Antibody Fv variants against a DUF5880 domain-containing protein

Target sequence: MNKAILIREKFGDVVEIDLDISPHKNEIFKIVEGRQTFIGQWPDIDVVIMKPEDGKVKNENTLPPPFDTEDVYGKILLVRMDEHSEPQDFTLEEFKSFCLRHKRLPV

Starting antibody: VH: QVQLVQSGAEVKKPGASVKVSCKAFGYTSPFLAIHWVRQAPGQGLEWVGWINIYSGDTNYAQKFQGRVTMTRDTSISTAYMELSRLRSDDTAVYYCARGLVADNRFFIWGQGTMVTVSS VL: DIQMTQSPSSVSASVGDRVTIACRASESIWTYLNWYQQRPGKAPQLLIYAASDLRSGVPSRFSGSGSGTDFTLTINSLQPEDFATYYCQQDFKFPLTFGGGTKLEIK

Co-folded model of the target and the binder:
């Protein structure tokens, strides 16, 4: 079980959850409410970004760059994975800090 | 710790096919993606494509579309790359490399498989 | 497709020298740039990811910099084991693409 970030469709609905990625539990499918697909990742914090393949409701929350121009439908799941493909904790405090840093860095 | 072990060297004639295997040892994630990268003798690295071992989803470089097929066997955590209608310029070392879906930093590489295509 | 251009294609240097290798992307890849070292007869090994982040276990004499389209790998105080070929790789968009390589030879 590791901390992950779930961004629900309503603006500001960002929560920290406990996630078990064990293959037999299919927990990601249940959380994002569908077959997951990937938007991308932020390699400097080792975080991958997932959404449902067929999301129906526009997510009102904006992702940090370079994904800030992409419309996303459905819930967004953020998971930190180390170089050994082992899940690591990603906390709400870490995400808020990352969002603040990126809004102030021109690319 | 994940380790990738590839099948042995192959010698093929033009027009034949080759199938290279890549077995992942240790922990594997449902996010595991196996990429294939080749290197002709004395040349640089060329990305061939990837397969998600869990879902079977694939993505091929356009140069190989129609000639490459990537498959997997989840029961033995093994990915396969088959290249058909071989020609002499397909002679290369073929590497598998481990990524995660959407995370394409290649922390782990297989040892490489030499494929020689000659008449 | 994103073209990756490395320069120089080769460099001769002595132990203790400082070497800089350049990599240029044909369009902005933000910091989605990785550096690999390949010794003769061996698979490539990841050195640097996210343009500037050292992989665990990589000596601090290696450093990377850049964002957008222009990137550099710097090796301070070359050691005998550093004589190898170096590749940059973008992981921003498929198809993944590598630079042509820079062969670092002993003078």
């Amino acid at each position: 079980m590791n901390k992950a970030i779930l961004i629900r469709e309503k603006f500001g609905d960002v929560v920290e959850i406990d996630l078990d990625i064990s293959p037999h539990k299919n927990e990601i499918f249940k959380i994002v409410e569908g077959r997951q697909t990937f938007i991308g990742q932020w390699p400097d914090i080792d975080v991958v970004i997932m959404k449902p393949e067929d999301g129906k409701v526009k997510n009102e929350n904006t992702l940090p760059p370079p994904f800030d121009t992409e419309d996303v439908y459905g819930k967004i799941l953020l998971v930190r994975m180390d170089e050994h493909s082992e899940p690591q904790d990603f906390t709400l405090e870490e995400f808020k800090s990352f969002c603040l840093r990126h809004k102030r860095l021109p690319v | 710790q994940v380790q990738l072990v590839q099948s042995g060297a192959e010698v093929k004639k033009p027009g034949a096919s080759v199938k290279v295997s890549c077995k992942a040892f240790g922990y594997t994630s449902p996010f595991l993606a196996i990429h294939w990268v080749r290197q002709a003798p004395g040349q640089g690295l060329e990305w061939v494509g990837w397969i998600n071992i869990y879902s079977g989803d694939t993505n091929y470089a356009q140069k190989f579309q129609g000639r490459v097929t990537m498959t997997r066997d989840t029961s033995i955590s093994t990915a396969y790359m088959e290249l058909s209608r071989l020609r002499s310029d397909d002679t290369a070392v073929y590497y598998c490399a481990r990524g995660l879906v959407a995370d394409n930093r290649f922390f782990i590489w297989g040892q490489g498989t030499m494929v020689t295509v000659s008449s | 497709d994103i073209q990756m251009t490395q320069s120089p294609s080769s460099v001769s240097a002595s132990v203790g020298d400082r070497v800089t290798i350049a990599c240029r992307a044909s369009e902005s890849i933000w910091t989605y740039l990785n550096w690999y070292q390949q010794r003769p007869g061996k698979a490539p090994q990841l050195l640097i990811y996210a343009a500037s982040d050292l992989r665990s276990g990589v000596p601090s004499r290696f450093s990377g910099s850049g964002s957008g389209t222009d990137f550099t790998l710097t090796i301070n105080s070359l050691q005998p084991e550093d004589f190898a070929t170096y590749y940059c790789q973008q992981d921003f968009k498929f198809p993944l693409t590598f630079g042509g390589g820079t062969k670092l030879e002993i003078k």

The site on this DUF5880 domain-containing protein centres on strands bearing Phe38, Gly40, Gln41 and Met81. Around them lie Pro43, the acidic Asp44 and Asp46, the Pro65–Pro66 pair, and a loop running from Glu83 to Pro87. Numbering is sequential along each chain and follows no antibody scheme. All structures and effects on binding here are computational predictions, presumably reasonable but not measured. Each mutant is made from and compared with the reference, the best design so far.

1. Q: Heavy-chain Ala102, in CDR-H3, rests against target Phe38 and Gly40. What does A102G do? A: The mutant ranks worse, and its placement on the target is uncertain. Glycine removes a methyl group and frees the backbone, so both lost packing and a looser loop are plausible causes.

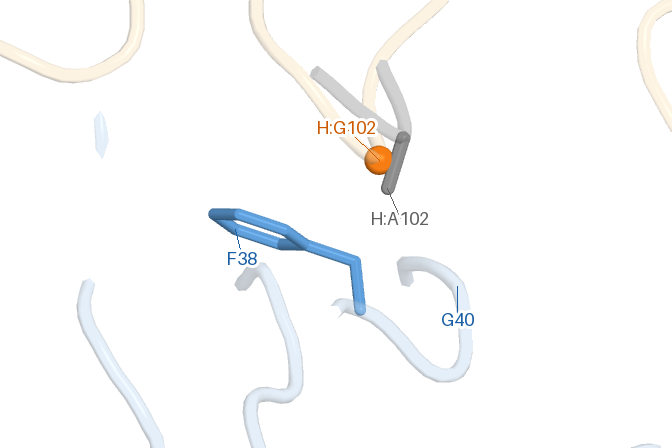
Heavy-chain A102G beside target Phe38 and Gly40, with the old side chain gray, the new residue orange and the target blue. Throughout, dashed lines are the polar contacts of just the one model drawn; some don't hold up in repeat predictions, and the text doesn't count them.

2. Q: Next door, heavy-chain Val101 also lies against target Phe38. How does V101M fare? A: It ranks far worse, with no dependable bound arrangement. Methionine is also hydrophobic, which suggests that the compact, branched shape of valine matters here.

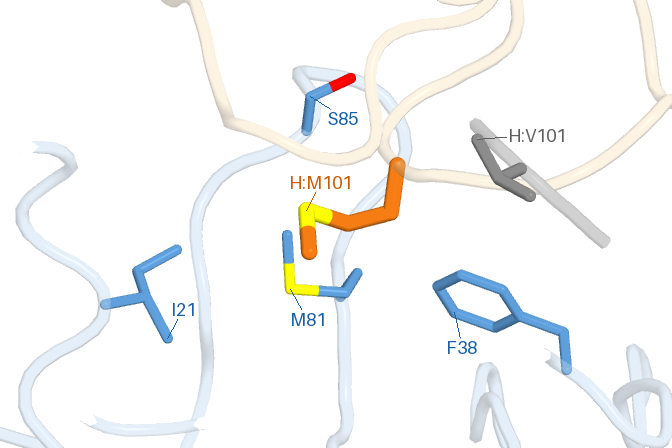
Heavy-chain V101M laid onto the reference pose, with target Ile21, Phe38, Met81 and Ser85.

3. Q: What follows from heavy-chain F31I, R98D and A102S together? Phe31 in CDR-H1 contacts target Ile28, Phe38, Met50 and Met81. Arg98 in CDR-H3 lies along target His84 and hydrogen-bonds to Ser85 and the Glu83 backbone, while Ala102 meets target Phe38 and Gly40. A: The predicted effect is strongly negative, and the new contacts cannot be assigned. The lost ring, the reversed charge or the added hydroxyl could each be responsible.

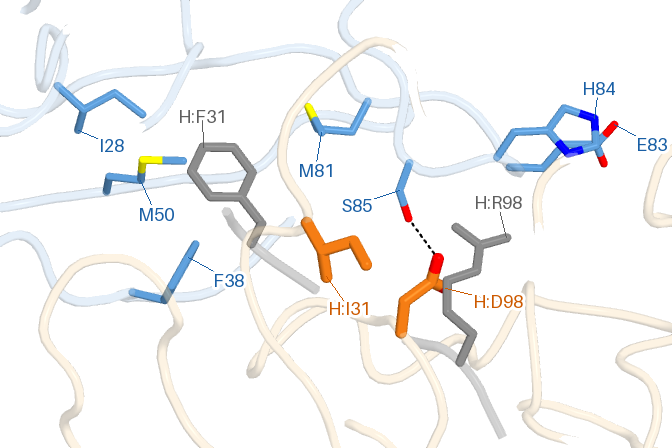
Heavy-chain F31I and R98D with target Ile28, Phe38, Met50, Met81 and Glu83 to Ser85.

4. Q: Light-chain Phe92, in CDR-L3, leans on target Pro66. What happens with F92V? A: The modelled interface deteriorates sharply, leaving the docking in doubt. Aromatic faces pair well with proline rings, and valine probably lacks the reach and flat surface to substitute.

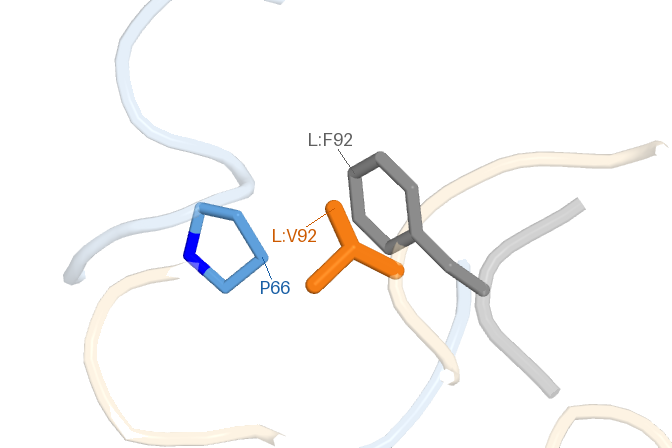
Light-chain F92V next to target Pro66.

5. Q: Heavy-chain Ser29 grazes target Ile21 and Met81, heavy-chain Tyr54 brushes Pro23 and Asn26, and light-chain Ser56 just reaches Glu83. What of S29R, Y54A and S56Y at these positions? A: This mutant ranks far worse and cannot be placed reliably. Such faint original contacts do not explain so large a loss.

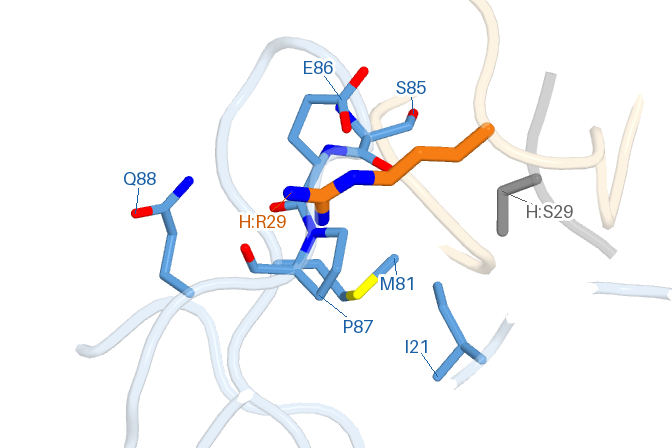
Heavy-chain S29R overlaid on the reference pose, near target Ile21, Met81 and Ser85 to Gln88.

6. Q: Heavy-chain Phe107, in CDR-H3, sits against target Glu83. How does F107H compare? A: It ranks worse, without a trustworthy pose. The smaller, more polar ring may pack less well, even beside an acidic residue.

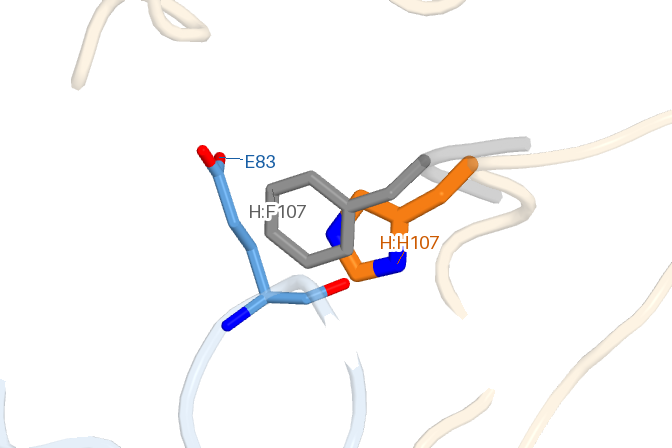
Heavy-chain F107H beside target Glu83.

7. Q: Suppose heavy-chain L32H and Y54D accompany light-chain W30Y. Leu32 has no steady target partner, Tyr54 skims target Pro23 and Asn26, and Trp30 in CDR-L1 covers target Pro65 and Pro66. What results? A: A large negative effect is predicted, and the bound geometry is unresolved. Less aromatic cover for the prolines is one possible cause, though either heavy-chain replacement could contribute.

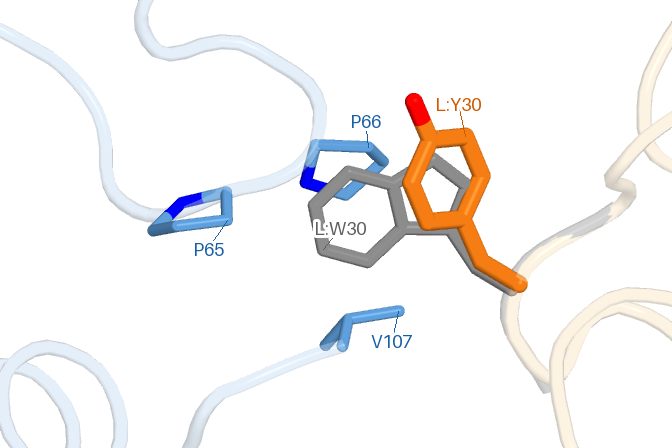
Light-chain W30Y laid onto the reference pose, with target Pro65, Pro66 and Val107.

8. Q: Heavy-chain Phe31 occupies the hydrophobic patch around target Phe38. In light-chain CDR-L2, Ala50 contacts target Pro43 and Asp44, and Arg55 lightly touches target Glu83. Where do F31L, A50R and R55Y leave the design? A: It ranks far worse, with no convincing complex. Leucine may underfill the patch and arginine may crowd the alanine's space, but their effects cannot be separated.

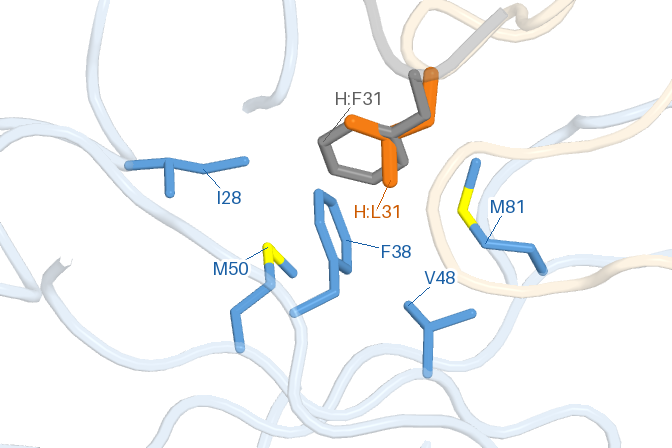
Heavy-chain F31L overlaid on the reference pose, among target Ile28, Phe38, Val48, Met50 and Met81.

9. Q: Light-chain Asp53, in CDR-L2, makes glancing contact with target Asp44. What does D53R do? A: The mutant ranks better and becomes the reference. Arg53 forms a salt bridge with target Asp46, lies against Asp44 and hydrogen-bonds to the Pro43 and Asp44 backbones. Swapping an acid for a base probably turns repulsion into attraction. Elsewhere, the light-chain Ser56 backbone gains a hydrogen bond to target Glu83, while heavy-chain Tyr27 and light-chain Tyr32 lose their packing against target Glu86 and Gln41, respectively.

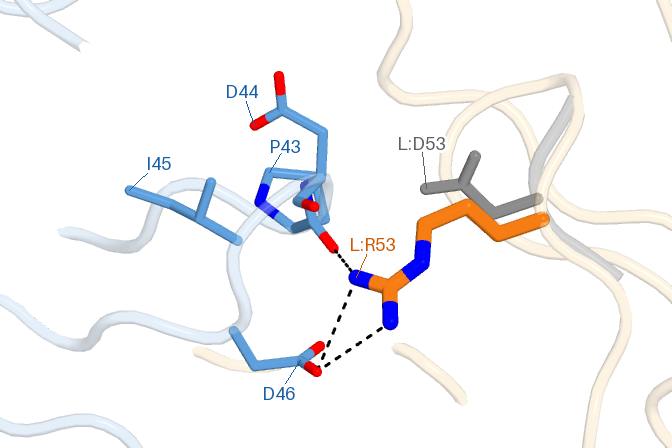
Light-chain D53R with target Pro43, Asp44, Ile45 and Asp46.

10. Q: Heavy-chain Phe31 fills its hydrophobic patch, Leu100 in CDR-H3 contacts target Met81 and Ser85, and Phe107 meets target Glu83. How do F31L, L100V and F107H fare together? A: The modelled interface deteriorates. Val100 keeps the leucine's partners and His107 adds a hydrogen bond to the target Glu83 backbone, but Leu31 reaches only target Phe38 and Met81, giving up Ile21, Ile28 and Met50. That thinner packing is a likely cost. Heavy-chain Arg105 and light-chain Arg53 also lose their hold on target Pro43.

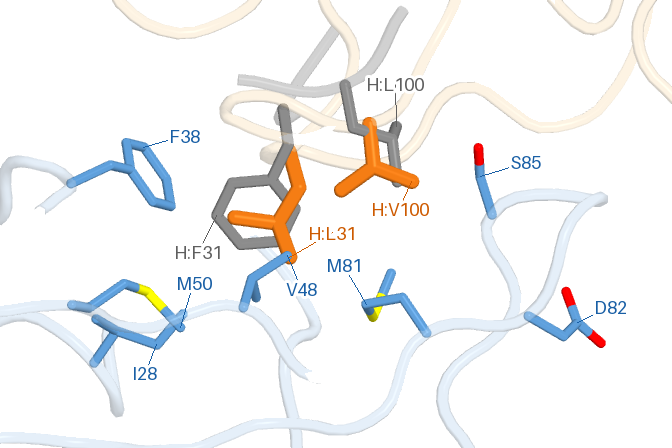
Heavy-chain F31L and L100V with target Ile28, Phe38, Met50, Met81 and Ser85.

11. Q: Heavy-chain Pro30, in CDR-H1, touches target Pro23. What comes of P30Y? A: It ranks about the same, so Pro30 stays. Tyrosine preserves the packing and hydrogen-bonds to the target Pro23 backbone, apparently for little net benefit.

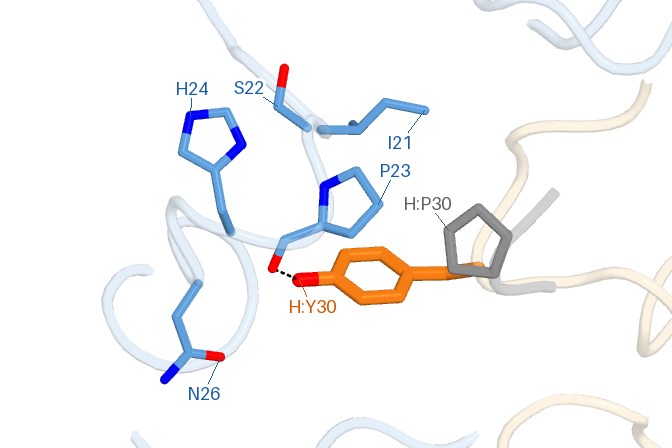
Heavy-chain P30Y near target Ile21 to His24 and Asn26.

12. Q: Heavy-chain Asp103, in CDR-H3, lies against target Gln41. What is the effect of D103M? A: The modelled interface improves greatly, making this the new reference. Met103 keeps target Gln41 and extends to Asp46, Val48 and Met81. A flexible nonpolar chain plausibly fills hydrophobic space while removing a negative charge near target Asp46. Light-chain Tyr32 regains its packing on target Gln41, to which light-chain Asp91 now hydrogen-bonds. Heavy-chain Arg105 loses its hydrogen bond to target Pro43, and light-chain Ala50 its contact with target Asp44.

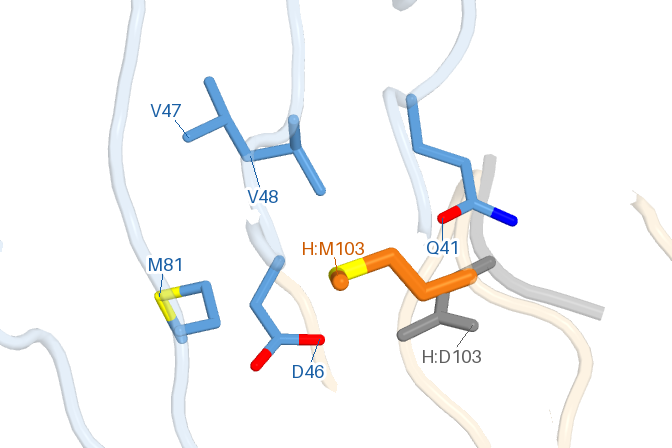
Heavy-chain D103M among target Gln41, Asp46, Val47, Val48 and Met81.

13. Q: What about heavy-chain F31Y with light-chain Y32E and R55K? Phe31 sits in the hydrophobic patch and Arg55 grazes target Glu83. Tyr32, in CDR-L1, contacts target Gln41, Pro43 and Pro66 and hydrogen-bonds to the Gln41 backbone. A: The mutant ranks far worse, and no reliable pose emerges. Burying a hydroxyl could be costly, as could trading a well-connected ring for an acid near an acidic surface.

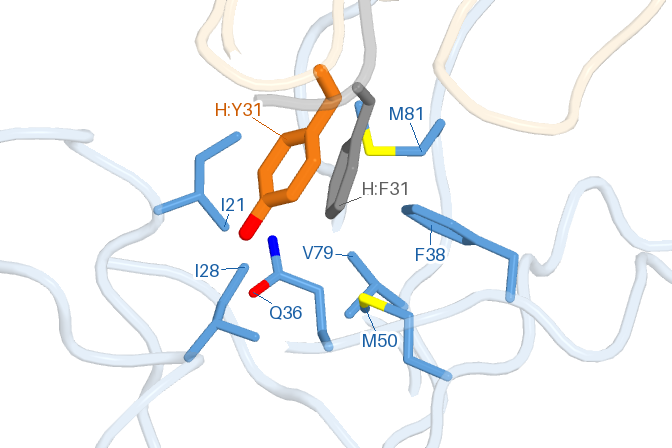
Heavy-chain F31Y laid onto the reference pose, with target Ile21, Ile28, Phe38, Met50, Val79 and Met81.

14. Q: Light-chain Asp91, in CDR-L3, hydrogen-bonds to target Gln41. How does D91S compare? A: The predicted effect is neutral, and Asp91 is kept. Serine hardly reaches target Gln41, but the heavy-chain Met103 backbone picks up a hydrogen bond there, which may compensate. Met103 also slips off target Met81.

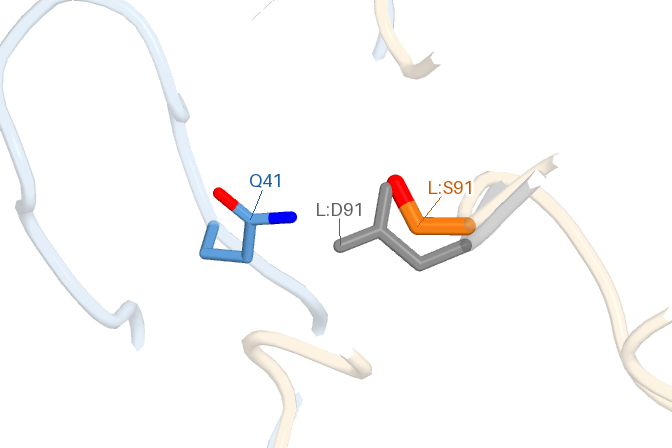
Light-chain D91S beside target Gln41.

15. Q: Heavy-chain Met103 spans target Gln41, Asp46, Val48 and Met81. Light-chain Trp30 covers the target's proline pair, and light-chain Thr31 brushes target Pro43. What do M103H, W30Y and T31Y bring? A: The mutant ranks worse. His103 loses target Met81, and Tyr30 loses target Pro65. Tyr31 packs against target Pro43 and Asp44, hydrogen-bonding to the latter, while heavy-chain Ala102 gains target Val48 and a backbone hydrogen bond to Gln41. The lost nonpolar contact may outweigh these additions.

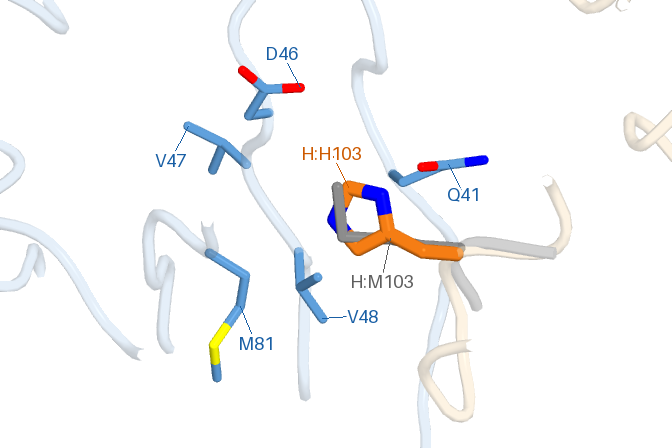
Heavy-chain M103H among target Gln41, Asp46, Val47, Val48 and Met81.

16. Q: In the current reference, light-chain Ser56 of CDR-L2 only skims target Glu83. What does S56T do? A: The ranking is essentially unchanged, and serine remains. Threonine hydrogen-bonds to target Glu83 through both backbone and side chain, perhaps merely replacing bonds to water.

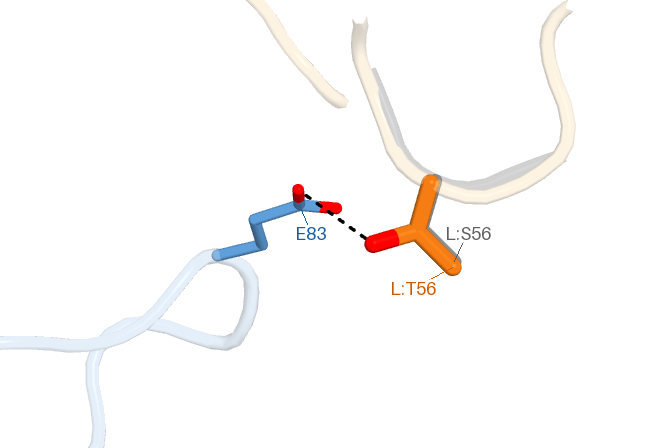
Light-chain S56T next to target Glu83.

17. Q: Heavy-chain Phe31 holds the hydrophobic patch, heavy-chain Arg98 hydrogen-bonds to target Ser85 and the His84 backbone, and light-chain Tyr32 links target Gln41, Pro43 and Pro66. What follows from F31L, R98Y and Y32E? A: The modelled interface deteriorates severely, and its geometry becomes uncertain. Disturbing separate anchors at once is the likely reason, though no single replacement can be blamed.

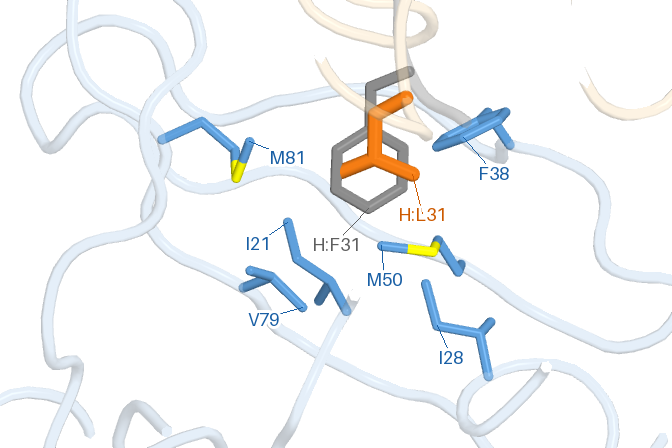
Heavy-chain F31L with target Ile21, Ile28, Phe38, Met50, Val79 and Met81.

18. Q: Heavy-chain Ser29 in CDR-H1 and Gly99 in CDR-H3 have no steady target partners, while heavy-chain Leu100 contacts target Met81 and Ser85. How do S29Q, G99A and L100V fare? A: The predicted effect is positive, and all three are carried forward. Gln29 hydrogen-bonds to the target Ser85 backbone, Ala99 makes no lasting contact, and Val100 keeps the leucine's partners. Heavy-chain Phe31 gains target Val48, heavy-chain Arg105 recovers its bond to target Pro43, and light-chain Tyr49 hydrogen-bonds to target Glu83. Glutamine's reach or a firmer CDR-H3 may help, but none of these replacements is tested alone, and L100V also appears in the lower-ranking mutant 10.

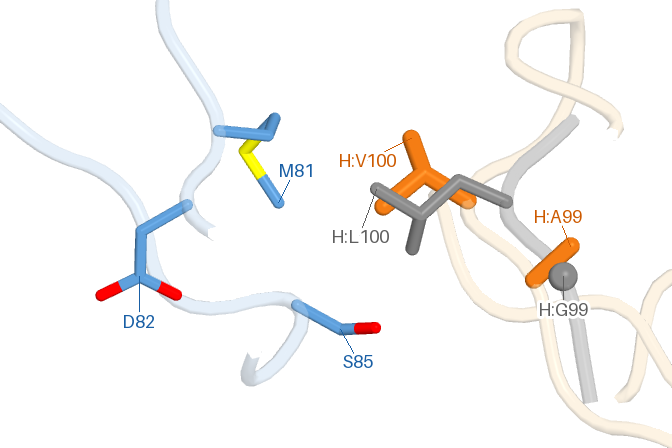
Heavy-chain L100V and G99A near target Met81, Asp82 and Ser85.

The best design overall combines light-chain D53R with heavy-chain S29Q, G99A, L100V and D103M. It ranks far better than the start, and its interface is predicted with confidence.

Final antibody: VH: QVQLVQSGAEVKKPGASVKVSCKAFGYTQPFLAIHWVRQAPGQGLEWVGWINIYSGDTNYAQKFQGRVTMTRDTSISTAYMELSRLRSDDTAVYYCARAVVAMNRFFIWGQGTMVTVSS VL: DIQMTQSPSSVSASVGDRVTIACRASESIWTYLNWYQQRPGKAPQLLIYAASRLRSGVPSRFSGSGSGTDFTLTINSLQPEDFATYYCQQDFKFPLTFGGGTKLEIK

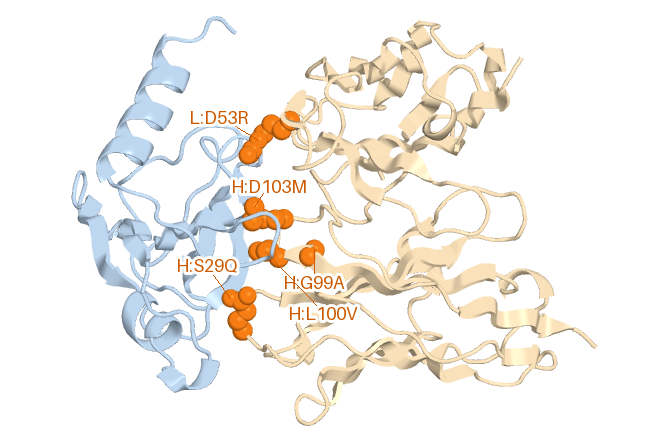
The whole final complex, with the target pale blue, the antibody pale orange and side chains that differ from the start as orange spheres.

What, then, does this target want? The predictions favor well-fitted nonpolar side chains over target Phe38, Val48, Met50 and Met81. On the heavy chain, that means methionine at 103, compact valine at 101 and alanine at 102. Phenylalanine at heavy-chain 31 also looks important, although it is only ever replaced alongside other residues.

Around this core, they favor positive charge facing target Asp44 and Asp46, supplied by light-chain Arg53 and heavy-chain Arg105. Aromatic rings suit the target's prolines, most clearly light-chain Phe92 and, on evidence from combined replacements, light-chain Trp30 and Tyr32. Heavy-chain Phe107, Arg98 and Gln29 engage the target's Glu83–Ser85 loop through packing and backbone hydrogen bonds.

The predictions argue against placing acids beside the target's acidic patch, shrinking the aromatic contacts, or treating hydrophobic side chains as interchangeable. An extra hydrogen bond at the rim, as at heavy-chain 30 or light-chain 56, is not by itself expected to strengthen binding.